The starting design is a 93-residue helical minibinder that lays its third and fourth helices against a helical face of its target, a DUF3606 domain-containing protein from Sphingobacteriaceae. Every structure and binding effect described here is computed, not measured.

Target sequence: MDNPNWKGNPDRDRISLDEDYEVRYWSHKWGISPEQLTEAEQKAGSNIVRKVHDALCELGYMKPQIGN

Starting design: SKLLKELGFNFSEKSVREFIKILRKAMRKVRRNGIDSVESVLSLLAEEFGEADNEYGVDDDDFHDFLKFFRKVAKSTSPSVIEIFEIIISILQ

Computed backbone of the complex, before any changes:
């Protein structure tokens, strides 16, 4: 059963980039490097999942996966 | 299990069996390398899952929840890293 908040709120969920296991998880999930993830967070000025994702797309590191 | 639901987690029997396989492999590395911090264990678990490249058949969201479950148990109980593994496997079975 697949509809709890932990699965699908990119506008509220956050990436904890201070924790190495979170960096490894998101890097693997999105097929990017830890450095690209850090760069995206800096560009976004936020650790909110959608904002980091959108920054990665703007940087050209991944294709859009979350709509506007 | 009742404790999993009380902590806010709901895993399929298939996912539970795969989590136990991941845990047992990680335990061997923890013993061999003398790993003694929860953060290093969590990083090892994330690495094991990523290296397996879908071999376990568990989706990313379930695995992310598994990491959060592991961390939550470790925070509430932990005298040693190996004991945390044993507690987690007991809860899953």
């Amino acid at each position: 059963m697949d509809n709890p908040n932990w699965k699908g709120n990119p506008d509220r969920d956050r990436i904890s980039l201070d924790e190495d296991y979170e960096v490894r998880y998101w890097s693997h999930k999105w097929g990017i490097s830890p450095e690209q993830l850090t760069e995206a967070e800096q560009k976004a000025g936020s650790n909110i999942v959608r904002k980091v994702h959108d920054a990665l797309c703007e940087l050209g590191y991944m294709k859009p996966q979350i709509g506007n | 299990s009742k404790l999993l639901k009380e902590l806010g987690f709901n895993f399929s029997e298939k996912s539970v069996r795969e989590f136990i396989k991941i845990l047992r492999k990680a335990m061997r590395k923890v013993r061999r390398n003398g790993i003694d911090s929860v953060e290093s264990v969590l990083s090892l678990l994330a690495e094991e899952f990523g290296e397996a490249d879908n071999e376990y058949g568990v989706d990313d969201d379930d695995f992310h929840d598994f990491l959060k479950f592991f961390r939550k148990v470790a925070k509430s109980t932990s005298p040693s890293v190996i004991e945390i593994f044993e507690i987690i496997i007991s809860i899953l079975q």

The target's Y21 is covered by binder residues L42, A46, L67 and R71, while binder H64 lies across target E22, Y25 and W26, hydrogen-bonding to E22. Around this aromatic patch, binder E47, D61 and R71 form salt bridges with target R24, K29 and E19, respectively. Binder E39 sits near the like-charged target E19. Mutations always refer to the binder, and each design is compared with the reference, the best design so far.

With E39R/L42I/D61M/D62K, predicted binding is weaker. The model cannot place this variant reliably, so its contacts are unknown. Arginine should relieve the repulsion at 39, but methionine cannot keep the salt bridge from 61 to target K29, which may contribute.

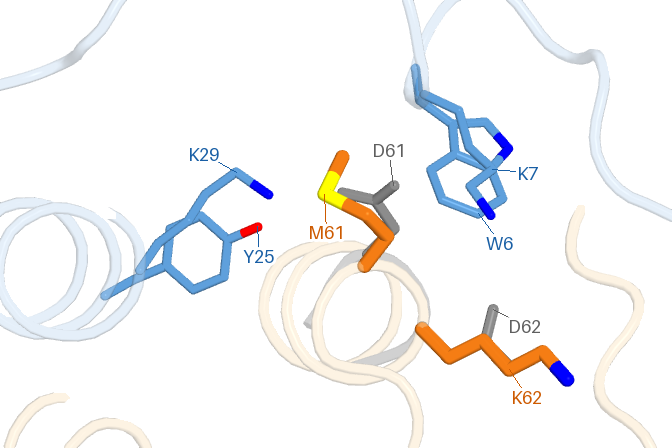
D61M and D62K laid onto the earlier pose near target K7, Y25 and K29, with old side chains gray, new ones orange and target residues blue. These views use one predicted model apiece and draw its polar contacts as dashes; a bond that most other predictions lack is treated as absent in the text.

L42Y/A46E/D61N ranks worse, also without a dependable pose. It enlarges two side chains that lay against target Y21 and neutralizes the partner of target K29; crowding and lost charge pairing are both possible causes.

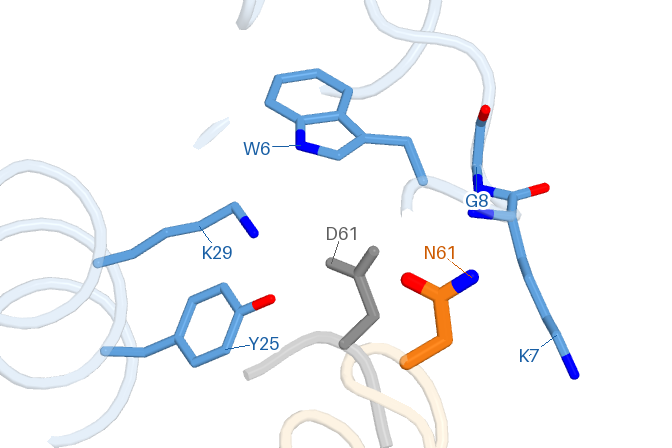
D61N with target W6, K7, Y25 and K29.

E39D/A46D/F49H/D65N is predicted to be tolerated, ranking about level with the reference. It puts an acid where A46 touched target Y21 and R24, but the docking is too uncertain to show how that is accommodated.

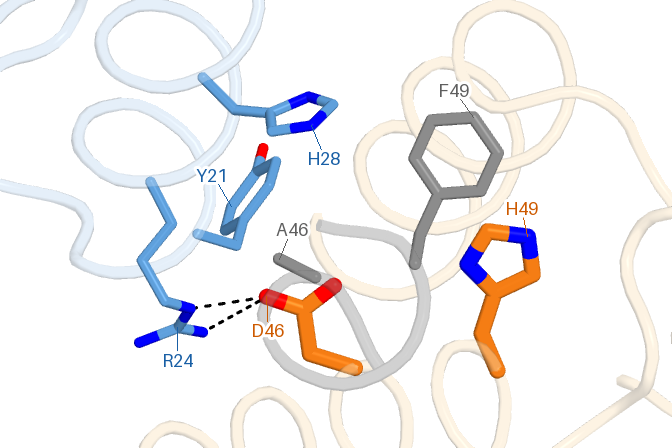
A46D and F49H with target Y21, R24 and H28.

By the model, N33R/F49Y/H64L is less likely to bind. Leucine cannot make the histidine's hydrogen bond to target E22, while binder N33 had no steady contact and F49 only grazed target H28. With no trustworthy pose, the cause stays open.

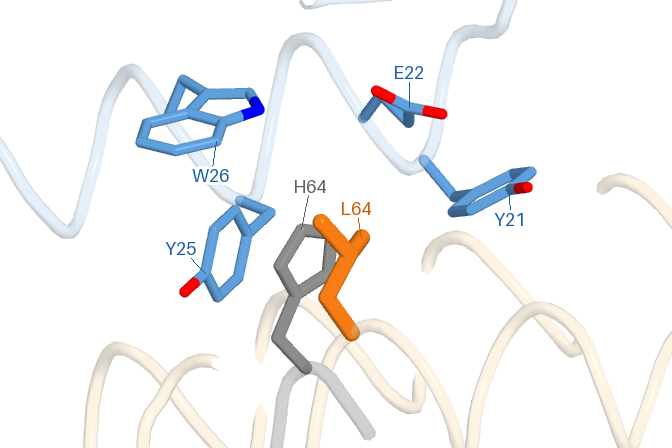
H64L with target Y21, E22, Y25 and W26.

E39Y/D60F/H64W is predicted to weaken binding, and its placement is unresolved. Two large rings replace binder D60 and H64, both neighbors of target Y25, and may be more than that surface can accommodate.

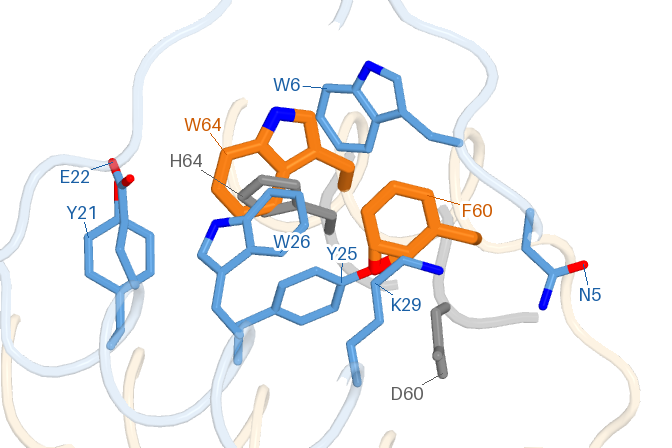
H64W and D60F with target E22, Y25, W26 and K29.

D53V/G57P/H64L ranks better and becomes the reference. Where the aspartate had no steady partner, V53 rests against target Y25 and K29. L64 gives up the hydrogen bond but keeps covering target E22, Y25 and W26, and P57, without steady contacts, may stiffen its loop. The pose shifts: binder A46 reaches target Y25 and S43 hydrogen-bonds to target R24, while L42 leaves target Y21 and E39 escapes the repulsion. More nonpolar cover around Y25 plausibly helps, although H64L also appeared in a poorer design, so its effect may depend on its companions.

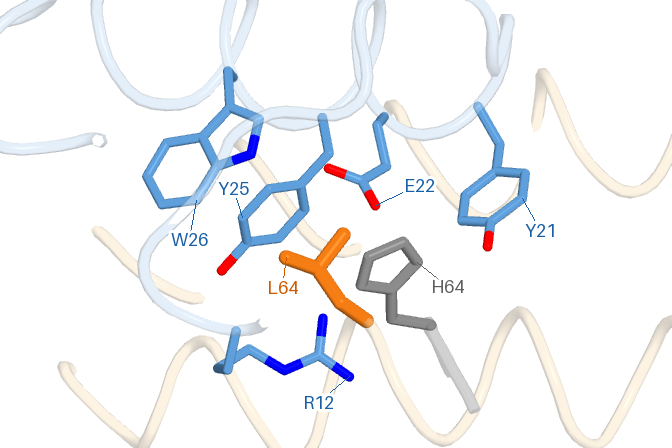
H64L with target Y21, E22, Y25 and W26.

Predicted binding is much weaker with A46R/G50R/L67F/K68F, and no clear docking emerges. Binder A46 and G50 are tiny residues close to target Y25, and L67 already meets target Y21, so the added bulk may hold the helices away.

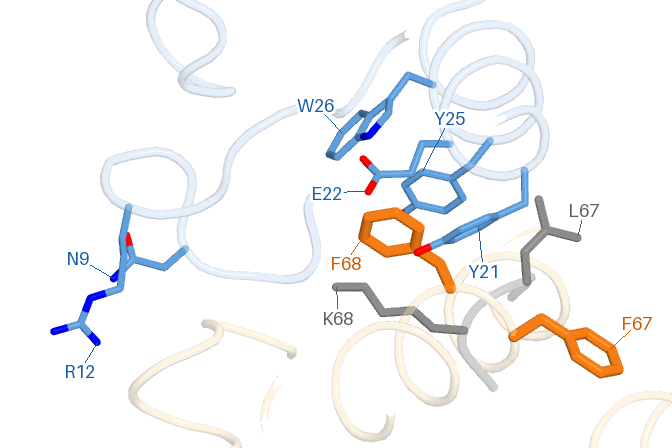
K68F and L67F with target R12, Y21, E22 and Y25.

E47R/D60S/D61M ranks worse. In the reference, these three acids pair with target R24, K29 and R12, respectively, and all three salt bridges disappear. The pose shifts and M61 lies against target R12 and W26, but that apparently does not repay the lost charge pairing.

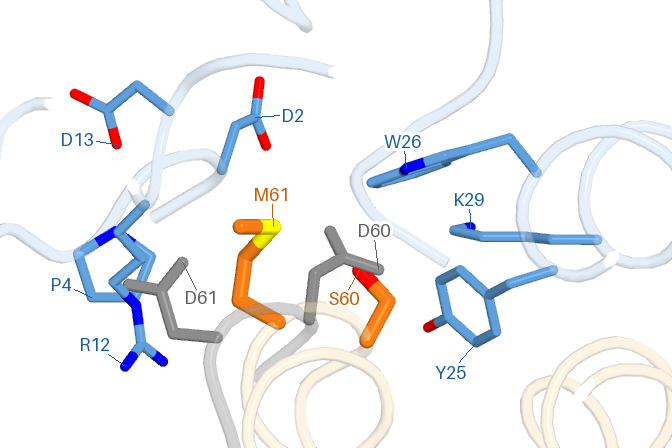
D60S and D61M with target R12, Y25, W26 and K29.

K2G/P57E/I82A is predicted to be severely damaging, leaving the binder's position uncertain. None of these residues steadily touched the target, so contacts do not explain it. Glycine in a helix, a lost proline and a trimmed hydrophobic side chain could each unsettle the fold.

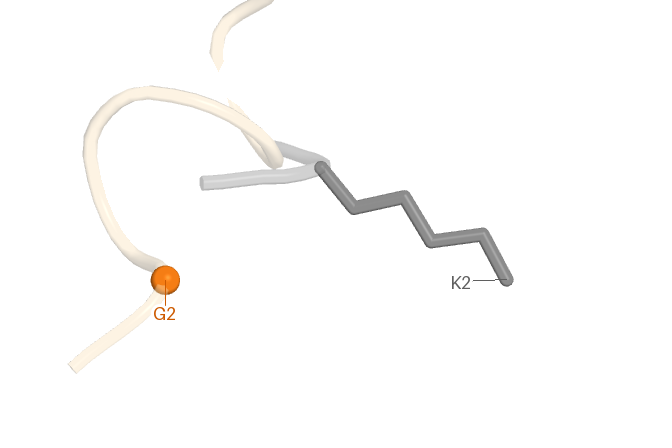
K2G laid onto the earlier pose, with no target residue close enough to draw.

K5Y/S43T/E47D/L64F ranks far worse and yields no reliable complex. Binder S43 and E47 both held target R24, which a branched threonine and a shorter acid may reach less well. Phenylalanine at 64, like tryptophan earlier, may fit poorly against target Y25 and W26.

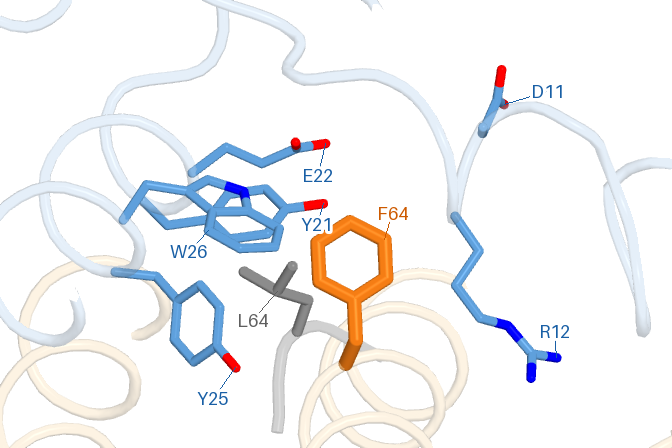
L64F with target Y21, E22, Y25 and W26.

S43N/F49Y/N54R/E55G is predicted to strengthen binding greatly, and all four mutations are carried forward. N43 keeps the hydrogen bond to target D20 and trades the one to R24 for one to the Y21 backbone. Y49 stays against target Y25. R54 lies along target K29 and hydrogen-bonds to the backbone of H28, where asparagine had bonded to that of K29; G55 makes only glancing contact. In the shifted pose, binder L42 returns to target Y21 and P57 makes a backbone hydrogen bond with target K29, although D60 loses its hold on Y25 and W26. Anchoring at both ends of the target helix may explain the gain, but no single mutation can be credited.

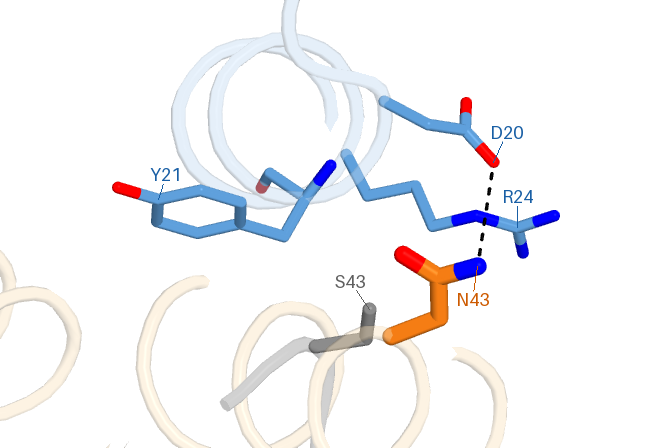
S43N with target D20, Y21 and R24.

R54Q/L67M/S76T is far less likely to bind, by the model, which finds no convincing pose. It replaces the arginine that held target H28 and K29 and the leucine that touched target Y21 and Y25, so either loss could matter.

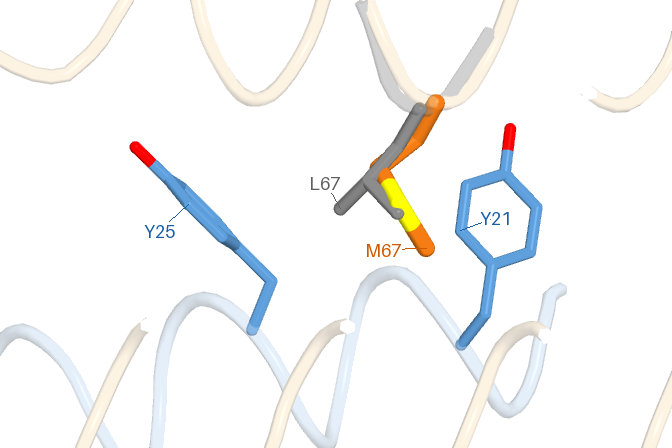
L67M laid onto the earlier pose beside target Y21 and Y25.

L7A/S40E/E86N leaves predicted binding about unchanged, and the reference stands. These positions have no steady target contact before or after. Binder D61 gains a hydrogen bond to target Y25 and loses its repulsion with target D13, to no evident benefit.

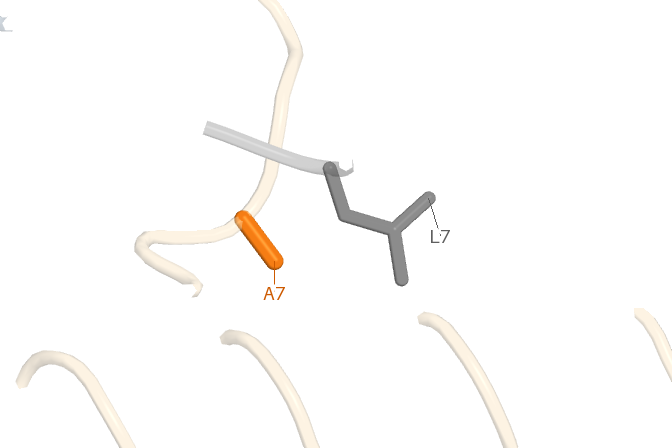
L7A with the old binder laid onto the new pose and no target residue close enough to draw.

S37D/D61R/F85I is predicted to be advantageous and becomes the reference. D61 sat near the acidic target D13; arginine removes that repulsion and hydrogen-bonds to the backbone of target R14. The pose shifts again, with binder P57 settling against target N5 and K7 and D60 regaining its hydrogen bond to target Y25. Since D37 and I85 make no steady contact, R61 is the likeliest contributor, though it is not tested alone.

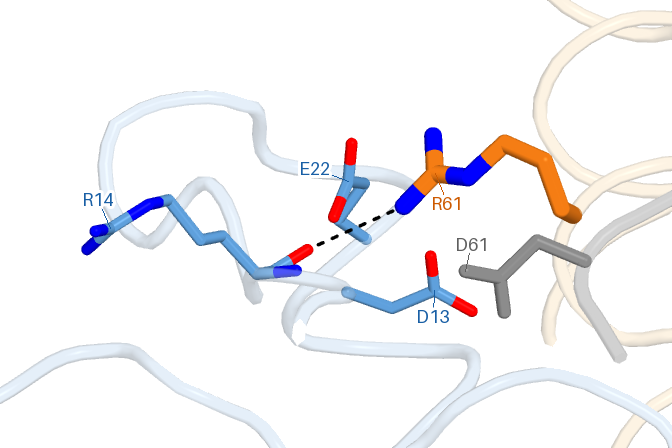
D61R with the old binder laid onto the new pose, near target D13, R14 and E22.

G8A/L42M/L67M/K72R ranks about the same and is not kept. Both methionines cover target Y21 as the leucines did, suggesting that a flexible aliphatic chain suffices, although binder P57 and L64 shed some contacts. Since L67M is tolerated here, R54Q becomes the stronger suspect in the earlier R54Q/L67M/S76T design.

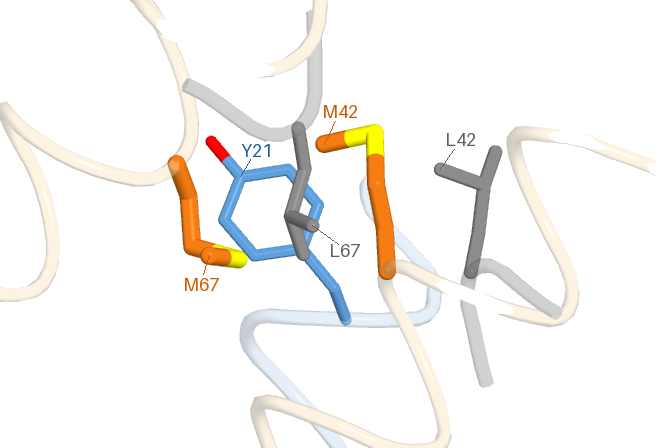
L42M and L67M with target Y21.

For N43E/A46I/R54D/D60V, predicted binding is far weaker. D54 loses the arginine's hydrogen bonds to the backbone of target H28 and K29. V60 still touches target Y25 and W26 but can neither hydrogen-bond to Y25 nor pair with K29. In the shifted pose, I46 and L42 leave target Y21, and binder E43 and E39 pair with target R24 in place of E47. The new salt bridges apparently cannot replace the lost anchors.

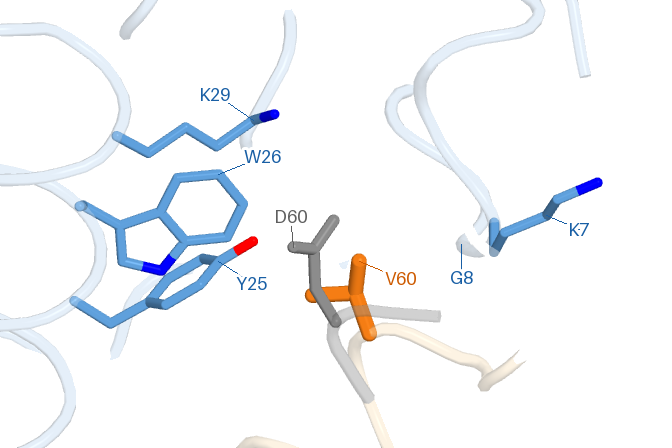
D60V with target K7, Y25, W26 and K29.

L3A/K25R/I84V is predicted to be tolerated, with no gain over the reference. All three binder positions lack steady target contacts, and the interface is unchanged.

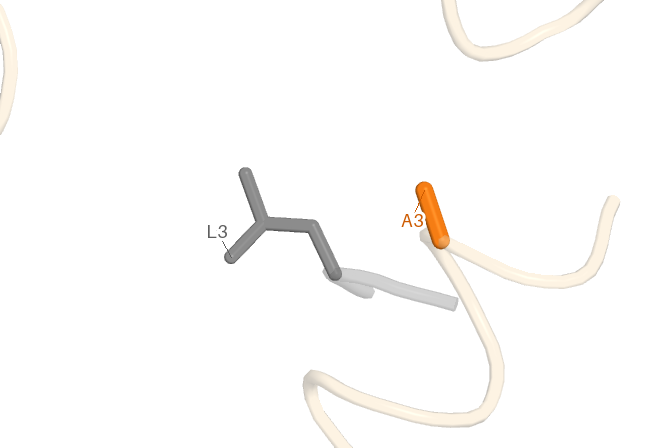
L3A, with no target residue close enough to draw.

N43G/E47Q/P57Q/L67F ranks much worse. Glycine loses the hydrogen bond to the target Y21 backbone, and Q47 loses the salt bridge to target R24. Q57 leaves target N5 and K7 for the backbone of target G67. F67 still meets target Y21, but binder L42 and L64 no longer do, so both the polar grip and the aromatic cover appear to suffer.

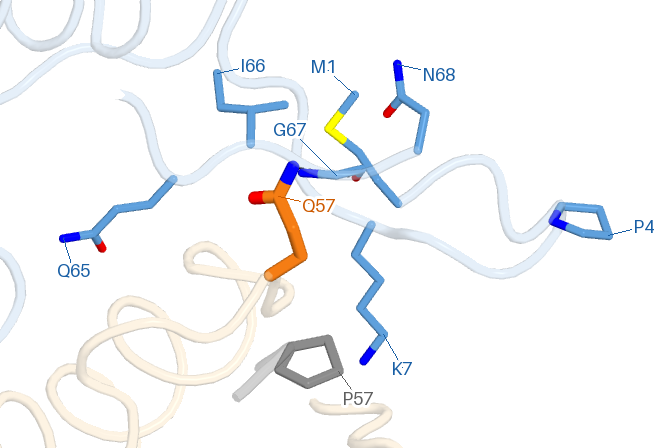
P57Q with target P4, K7, Q65 and G67.

G55L/V58L/D60E is predicted to weaken binding sharply, and the model cannot settle on a placement. The loop residues G55 and V58 only skimmed the target, and larger side chains may distort that turn. Glutamate keeps the charge at 60, but its extra length may spoil the fit to target Y25 and K29.

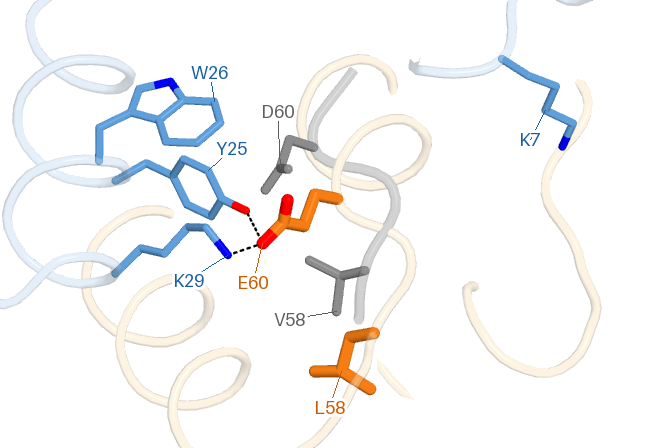
D60E and V58L with target K7, Y25, W26 and K29.

The best design overall is the reference that S37D/D61R/F85I produced, which also carries D53V/G57P/H64L and S43N/F49Y/N54R/E55G. It ranks far better than the start, and its interface is confidently predicted.

Final design: SKLLKELGFNFSEKSVREFIKILRKAMRKVRRNGIDDVESVLNLLAEEYGEAVRGYPVDDRDFLDFLKFFRKVAKSTSPSVIEIIEIIISILQ

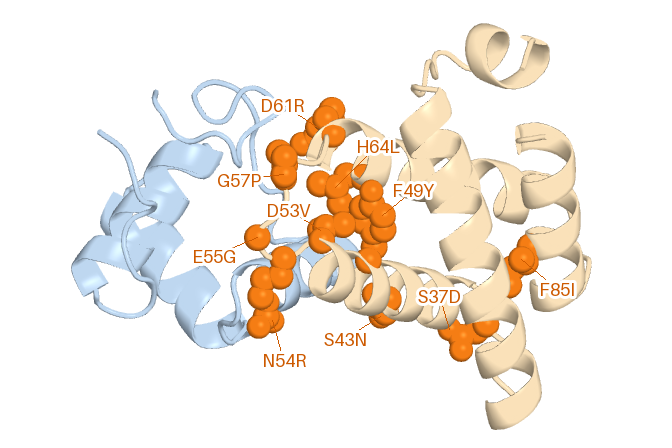
The whole final complex, with the target pale blue, the binder pale orange and side chains that differ from the start as orange spheres.

For this target, the predictions favor close, mostly nonpolar cover of Y21, Y25 and W26. On the binder, that means leucine or methionine at 42 and 67, alanine at 46, valine at 53 and leucine at 64, with Y49 and F63 flanking target Y25. Around that patch they favor polar side chains of the right reach: binder E47 for target R24, E51 for H28, D60 for Y25 and K29, and R71 for E19. Binder N43, R54 and R61 hydrogen-bond to the target's backbone, and the loop does best with glycine at 55 and proline at 57.

The predictions disfavor bulk at binder position 46, aromatic rings at 64 or 67, and replacing E47, R54, P57 or D60. Because mutations come in groups, these preferences are inferences, best supported where different substitutions at one position repeatedly accompany weaker predicted binding.